User: The target is an acyl-CoA thioesterase from an unclassified Ruegeria, and the binder is a 64-residue minibinder. What chemical problem does the site pose?
Target: MNEQKFRISKHYEPIKATDLRGYGVPEPWNFGVGFRATFGDLDAQNHVSNVKCLRWIEAFRMAYLRAYGWPEYATPGANLMVIRRFQIDYLKPVHLDDDVIVTGRTVQVGRSSCTMEYAIWGNGQIATASAVLVFLDQHGTKSDLPGTLRPLMIEWDGAQPR
Starting binder: SFNFDDQDYFLDVLVKFAKSQKMSDEELSEFIRNFKEEYKDDDEEFSEEEFEELFEELYKLMKQ

A model of the two together, with the target as the first chain:
């Protein structure tokens, strides 16, 4: 009986910077969403599937985009966001009934695209990832970032304008 | 390492988007033309043949 298991008090909802610090998540990560690994997440080897990390990041991204000023994301009539490039490094395994936090921030923002970084936390970093997001209108043409995404990514995440 | 099927991803995203917009045939054709032109600037992901296969499947799924 050595270490207390990593646990969070709320799952599937936003976690603000002050609460992230309390979970041991350092700066510059200021926005997160917590998750719990369940039996349905196991692969054929009884480990939490690496694919599940991708699903957690996707769920995080929805919450992120909505909180950063695009509340209509993924609703009828909203412009399209696509992932142009995605990379992930798996650092530690995740086991049944583990709690994790996905954090993410925008590091670079252009007119119609942005680059995000992600980290997944448990007892330390479980994974790191990055993605390039591209924004399109209903006509398939590159568009400005919707809503207040651009100014808030700059203000809240310190994203570098391009 | 990461395995991602880019064609399946794009097909899923584009079908859901086109349906959510309730695109007419003309609107779908315009969208496909513009999307193809925008992605030619980043042609690292798909060859011309892969684009045409993707769009043939998209047209099939939208004609129901």
């Amino acid at each position: 009986m050595n270490e207390q298991k990593f646990r969070i008090s709320k799952h599937y909802e936003p976690i603000k910077a002050t609460d992230l610090r309390g979970y041991g998540v350092p700066e510059p990560w200021n926005f997160g969403v917590g998750f719990r690994a369940t039996f349905g997440d196991l692969d054929a080897q009884n480990h939490v599937s690496n694919v599940k990390c991708l699903r957690w990041i996707e769920a995080f991204r929805m919450a992120y985009l909505r909180a950063y000023g695009w509340p209509e994301y993924a609703t009828p009539g909203a412009n399209l966001m696509v992932i142009r490039r995605f990379q992930i490094d798996y650092l530690k395994p995740v086991h049944l009934d583990d709690d994790v936090i996905v954090t993410g921030r925008t590091v670079q923002v252009g007119r119609s695209s942005c680059t995000m970084e992600y980290a997944i936390w448990g007892n330390g970093q479980i994974a790191t990832a990055s993605a390039v997001l591209v924004f399109l209108d209903q006509h398939g043409t590159k568009s400005d970032l919707p809503g207040t995404l651009r100014p808030l990514m700059i203000e809240w995440d310190g994203a570098q304008p391009r | 390492s990461f395995n991602f099927d880019d064609q399946d991803y794009f097909l899923d995203v584009l079908v859901k988007f086109a349906k959510s917009q309730k695109m007419s045939d003309e609107e779908l054709s315009e969208f496909i033309r513009n999307f193809k032109e925008e992605y030619k600037d980043d042609d690292e992901e798909f060859s011309e043949e892969e684009f045409e296969e993707l769009f043939e499947e998209l047209y099939k799924l939208m004609k129901q």

Model: The site mixes oily and polar surfaces. The target's strands carry hydrophobic L80, V82 and L136 near charged R84 and R85, while its loops offer backbone hydrogen bonds. A binder has to cover the oily groups without stranding the polar ones. All structures and binding effects here are computed, not measured.

User: Binder loop residue E45 has no steady contact with the target. Would an E45→F mutant lose grip?

Model: No, its predicted grip tightens greatly, and it becomes the parent. F45 lies against target R84, and the binder's F31, F35 and Y39 gain contacts too. An aromatic ring can cover arginine's flat, partly oily side chain, which may steady the interface.

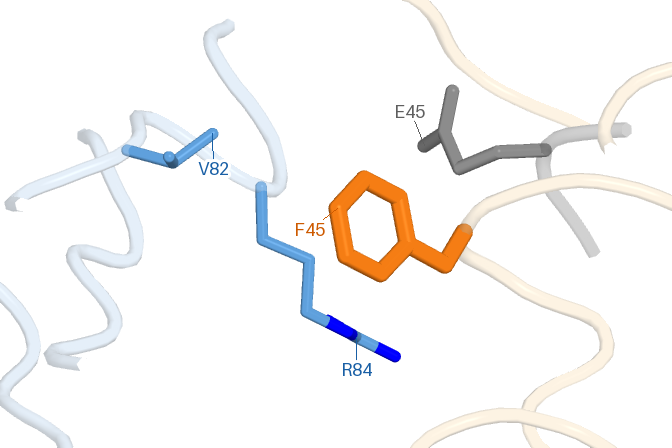
E45→F beside target V82 and R84, with the old side chain gray, the new orange and target residues blue. These views use one predicted model apiece and draw its polar contacts as dashes; the text counts only contacts that most of the models share.

User: In the binder's first helix, S20 grazes target P76 and G77, while Q21 rests on G77 and Q138 and hydrogen-bonds to the A78 backbone. Does S20→A + Q21→N help or harm binding?

Model: Neither, really, in the prediction, so the parent stays. A20 grazes only P76, and N21 hydrogen-bonds to the G77 backbone and Q138. The shorter amide seems to trade one set of contacts for a comparable one.

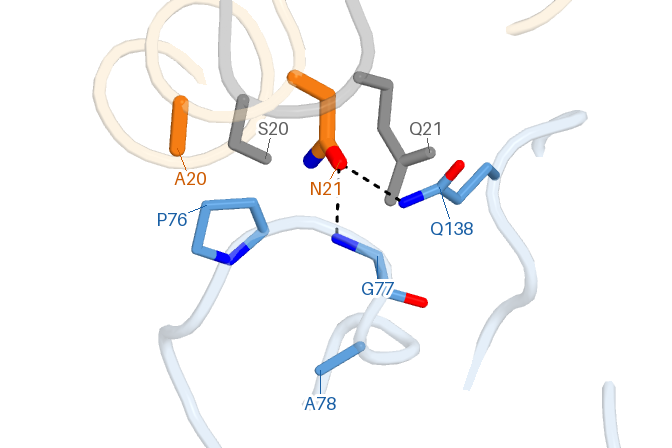
S20→A + Q21→N near target P76, G77, A78 and Q138.

User: Does Q21→N alone, changing the residue that bonds to target A78, favour or disfavour binding?

Model: It is predicted to do neither. N21 again bonds to G77 and Q138, suggesting that this loop accepts either amide.

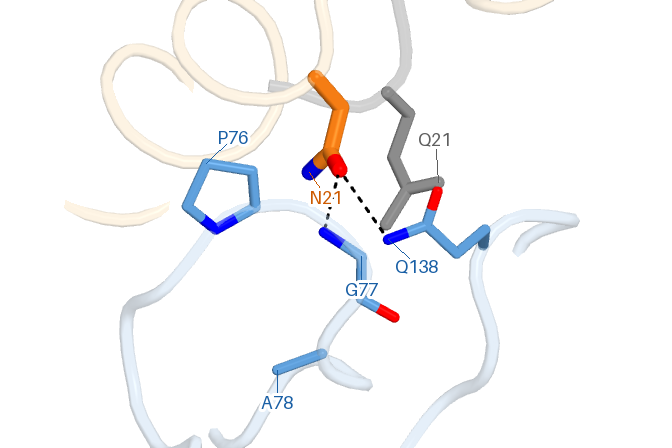
Q21→N near target P76, G77, A78 and Q138.

User: And would S20→A alone, at that light contact with target P76 and G77, cost any grip?

Model: Yes, the modelled grip loosens. A20 brushes only P76, while binder Q21 gains a bond to the G77 backbone. These contacts don't explain the loss, which is absent when N21 accompanies A20.

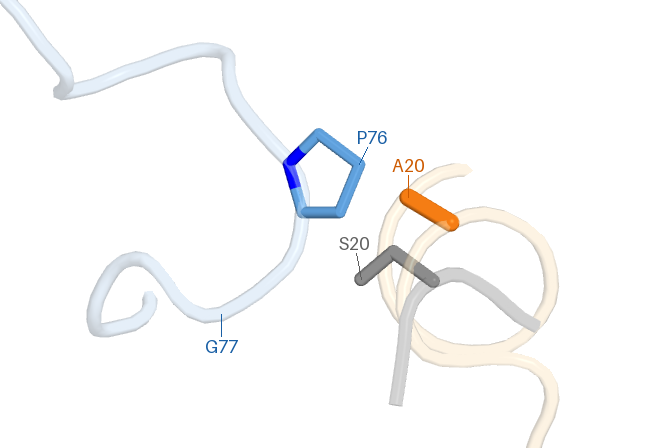
S20→A beside target P76 and G77.

User: Binder F2 skims target I83, R84 and R85, V13 skims L80, M81 and V82, and F45 lies on R84. Tell me plainly whether F2→W + V13→T + F45→N helps or harms.

Model: It harms predicted binding badly. W2 settles on I83 and T13 skims L80 and M81, but N45 has no steady partner. Losing the ring on R84 is a plausible cause, though the three substitutions aren't separated.

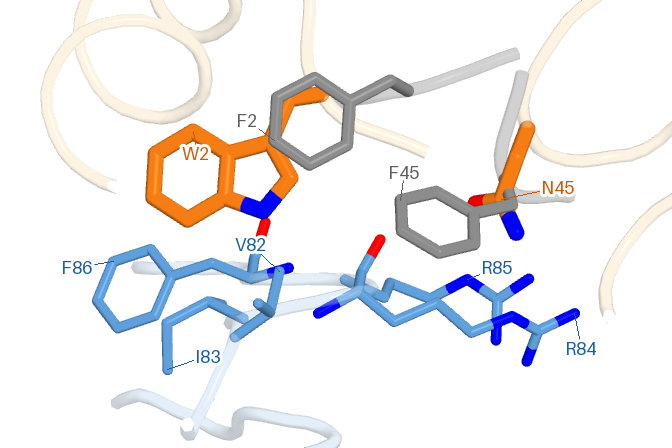
F2→W and F45→N with target V82, I83, R84, R85 and F86.

User: Comment on S20→K + F45→E, which replaces the binder's light touch on target P76 and G77 and its ring on R84.

Model: It disfavours binding in the model. The binder sits differently, and neither new residue holds a contact. Glutamate might seem a natural partner for arginine, yet it finds none here, as in the starting design. K20 may share the blame.

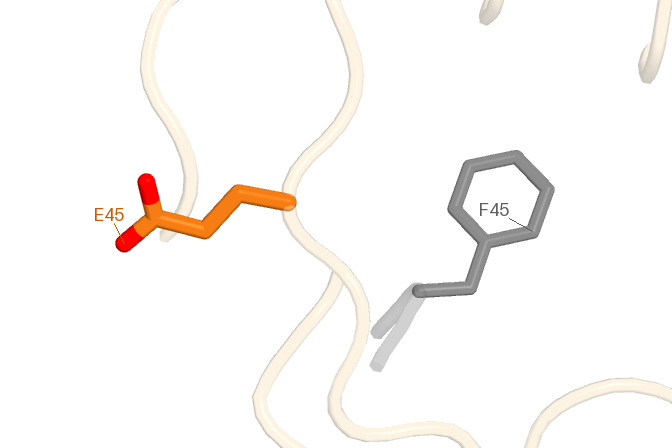
F45→E, with the old binder laid onto the new pose and no target residue close enough to draw.

User: Binder S20 and Q21 meet the target's loop around G77, while binder L54, in the third helix, has no steady target contact. Would S20→A + Q21→N + L54→I lose grip?

Model: No, the computed grip tightens, and this is the new parent. A20 grazes P76 and N21 bonds to the G77 backbone. Elsewhere, binder F2 reaches target Y90, F4 meets the target's own L54, and Y9 bonds to E58. The first two substitutions were neutral together, so I54 appears to make the difference in this background. It stays off the target and may act through the binder's internal packing.

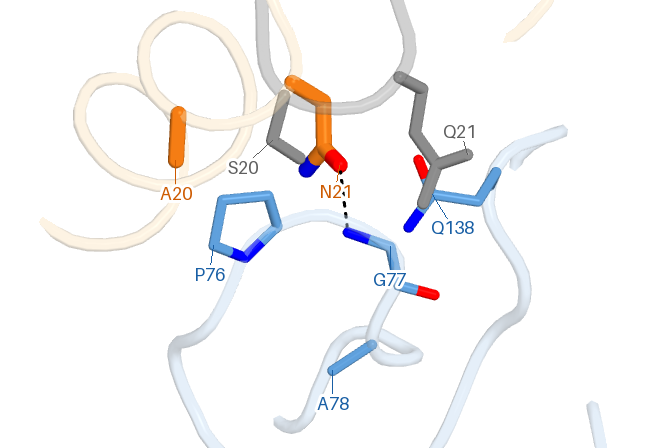
S20→A and Q21→N with target P76, G77, A78 and Q138.

User: Y39, in the binder's second helix, rests on target V134 and K142, and L61, in the third, makes no steady target contact. Does Y39→F + L61→I help or harm?

Model: It helps, by prediction, and is carried forward as the parent. F39 keeps both contacts and adds L136, while binder F2 moves onto target L54 and R55. Dropping the hydroxyl plausibly suits the oily patch, but I61, though still off the target, may contribute.

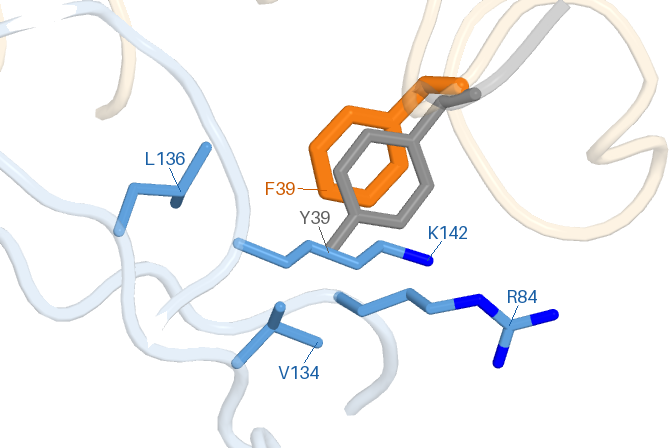
Y39→F among target R84, V134, L136 and K142.

User: Binder S1 has no steady partner, and loop residue E44 forms a salt bridge with target R84. Is S1→L + E44→L favourable or unfavourable?

Model: Strongly unfavourable, the model says. The binder adopts another pose, with neither leucine engaged. Leucine cannot pair with arginine's charge, so the missing bridge is the likelier cause.

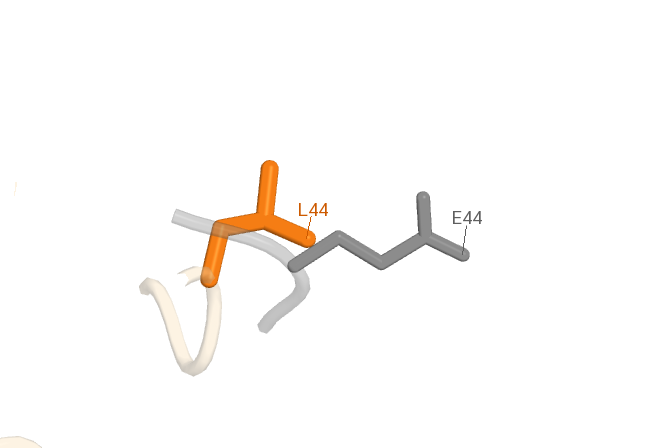
E44→L, with the old binder laid onto the new pose and no target residue close enough to draw.

User: Binder E38, in the second helix, lies against target T141 and K142 and bonds to the K142 backbone. Would E38→D loosen the grip?

Model: Yes, it is expected to loosen. D38 keeps those contacts, but binder N34 no longer rests on H139, and F2 leaves R55. The shorter side chain may pull its neighbours out of position, though contacts are also gained elsewhere and the explanation is uncertain.

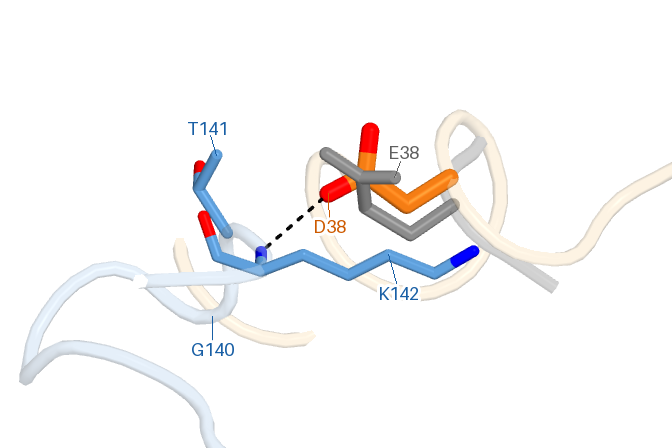
E38→D beside target G140, T141 and K142.

User: Binder F10 covers target V82, E38 holds T141 and K142, and F45 now spans V82 and R84. Does F10→M + E38→I + F45→L help or harm?

Model: It does great harm to predicted binding. The model cannot place the binder reliably, so there are no new contacts to read. Two rings and a hydrogen-bonding side chain disappear together, and any of those losses could matter.

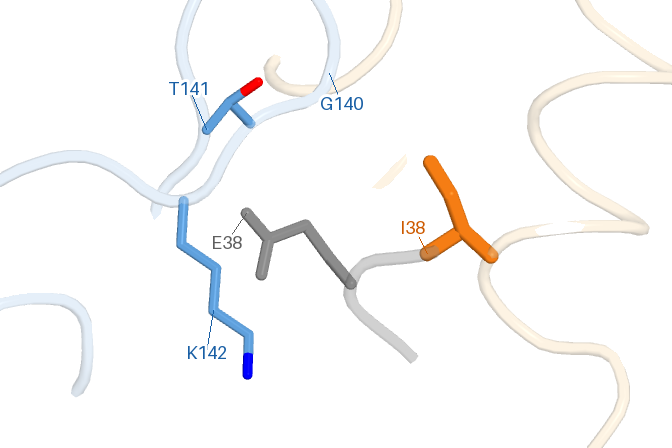
E38→I, with the mutant laid onto the parent's pose, near target G140, T141 and K142.

User: Binder N21 bonds to target G77 and Q138, and F39 covers V134, L136 and K142. Does N21→Y + F39→M favour binding?

Model: It heavily disfavours it in the prediction. Yet Y21 bonds to the G77 and A78 backbones and rests on Q138, and M39 keeps all three partners. Binder E30 loses its hydrogen bond to H139, but the contacts hardly account for so large a drop.

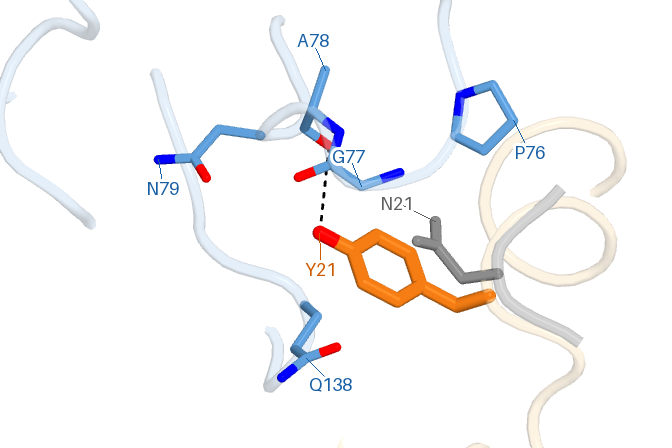
N21→Y near target P76, G77, A78, N79 and Q138.

User: F45→Y adds a hydroxyl to the binder's ring on target V82 and R84. Would that mutant lose grip?

Model: Yes, its modelled grip loosens sharply. The binder docks differently, and Y45 has no steady contact. Aromaticity alone seems insufficient, perhaps because the hydroxyl finds neither room nor a partner in the parent's pose.

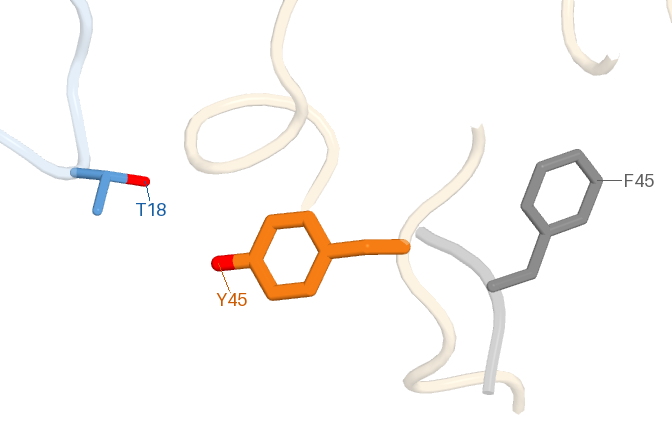
F45→Y, with the old binder laid onto the new pose, near target T18.

User: Binder N34, in the second helix, rests on target H139 and G140 and bonds to the H139 backbone, while E44 bridges to R84. Does N34→E + E44→F help or harm?

Model: It harms computed binding severely. The pose shifts, both new residues lack steady partners, and binder F2 and N21 lose contacts. Glutamate cannot donate a hydrogen bond as asparagine can, and phenylalanine cannot form a salt bridge, so either could be responsible.

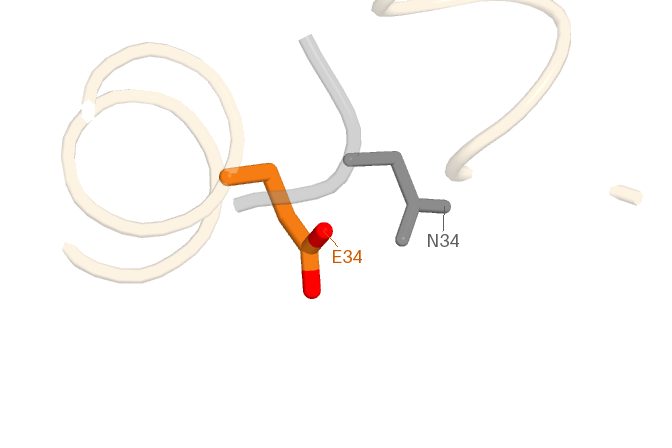
N34→E, with the old binder laid onto the new pose and no target residue close enough to draw.

User: F17, in the binder's first helix, lies on target L80 and Q138, and F39 on V134, L136 and K142. Comment on F17→N + F39→Y.

Model: It is predicted to disfavour binding strongly. The pose shifts, with N17 touching L80 and bonding to Y73 and the M81 backbone, while Y39 misses L136. The new hydrogen bonds apparently don't make up for poorer cover of the oily surface.

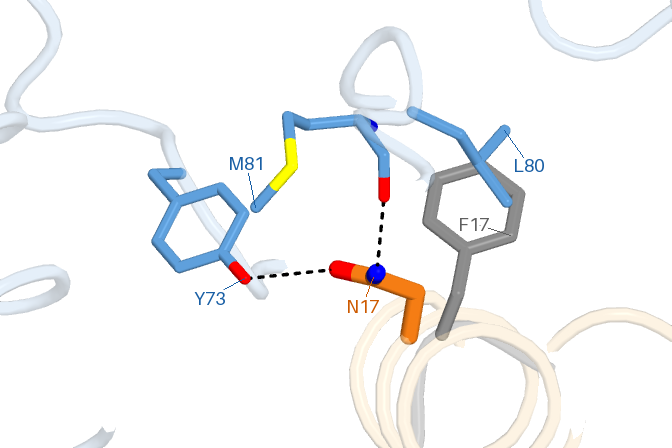
F17→N, with the old binder laid onto the new pose, near target Y73, L80 and M81.

User: Binder helix residue E30 touches and hydrogen-bonds to target H139, and loop residue D42 lies against R84 in a salt bridge. Would E30→D + D42→N cost grip?

Model: Yes, a great deal of predicted grip. The binder takes a different position, and neither residue keeps a contact. Both substitutions look conservative, but one shortens the reach and the other removes a charge, and either may be needed.

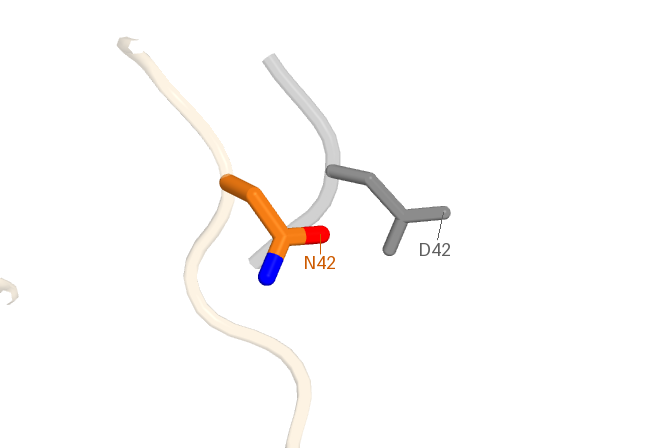
D42→N, with the old binder laid onto the new pose and no target residue close enough to draw.

User: Binder F2 rests on target L54 and R55, D42 pairs with R84, and F45 covers V82 and R84. Does F2→S + D42→S + F45→I help or harm?

Model: It harms modelled binding greatly. The pose changes, and none of the three engages the target. Removing two of R84's partners at once is a likely reason, though the loss of F2 may add to it.

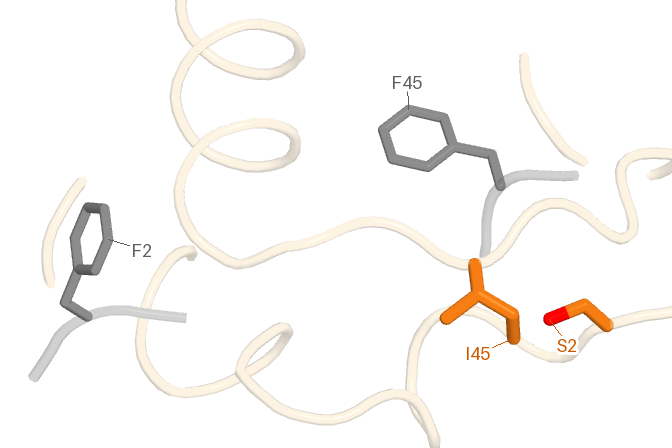
F2→S and F45→I, with the old binder laid onto the new pose and no target residue close enough to draw.

User: Which design comes out best overall?

Model: The one carrying S20→A + Q21→N + Y39→F + E45→F + L54→I + L61→I. It is predicted to bind far better than the start, with a confidently modelled interface.
Final binder: SFNFDDQDYFLDVLVKFAKANKMSDEELSEFIRNFKEEFKDDDEFFSEEEFEEIFEELYKIMKQ

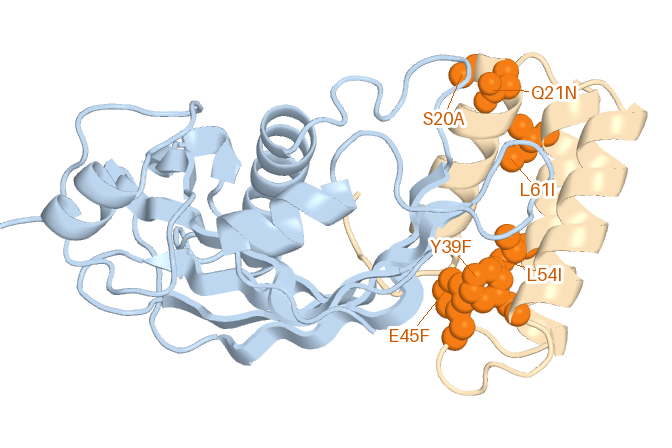
The final complex, with the target pale blue, the binder pale orange and side chains that differ from the start as orange spheres.

User: So what does this target want from a binder?

Model: The predictions favour surrounding target R84 with binder F45 and two acids, D42 and E44. Phenylalanine at 45 has the clearest support, beating both glutamate and tyrosine in single substitutions. Every mutant lacking either acid fares much worse, though each carries other changes.

They also favour phenylalanines over the oily surface: binder F10 on target V82, F17 and F31 on L80, F35 and F39 on L136, and F2 and F4 on L54. Several of these are never varied, so their value is inferred from contacts.

The target's loops suit hydrogen-bonding side chains: an amide at binder position 21, E30 and N34 at H139, and E38 at K142. Away from the interface, isoleucines at binder 54 and 61 accompany predicted gains.

The predictions argue against a polar group at 45, removing the acids beside R84, shortening E38, or assuming that a chemically similar side chain will do the same job.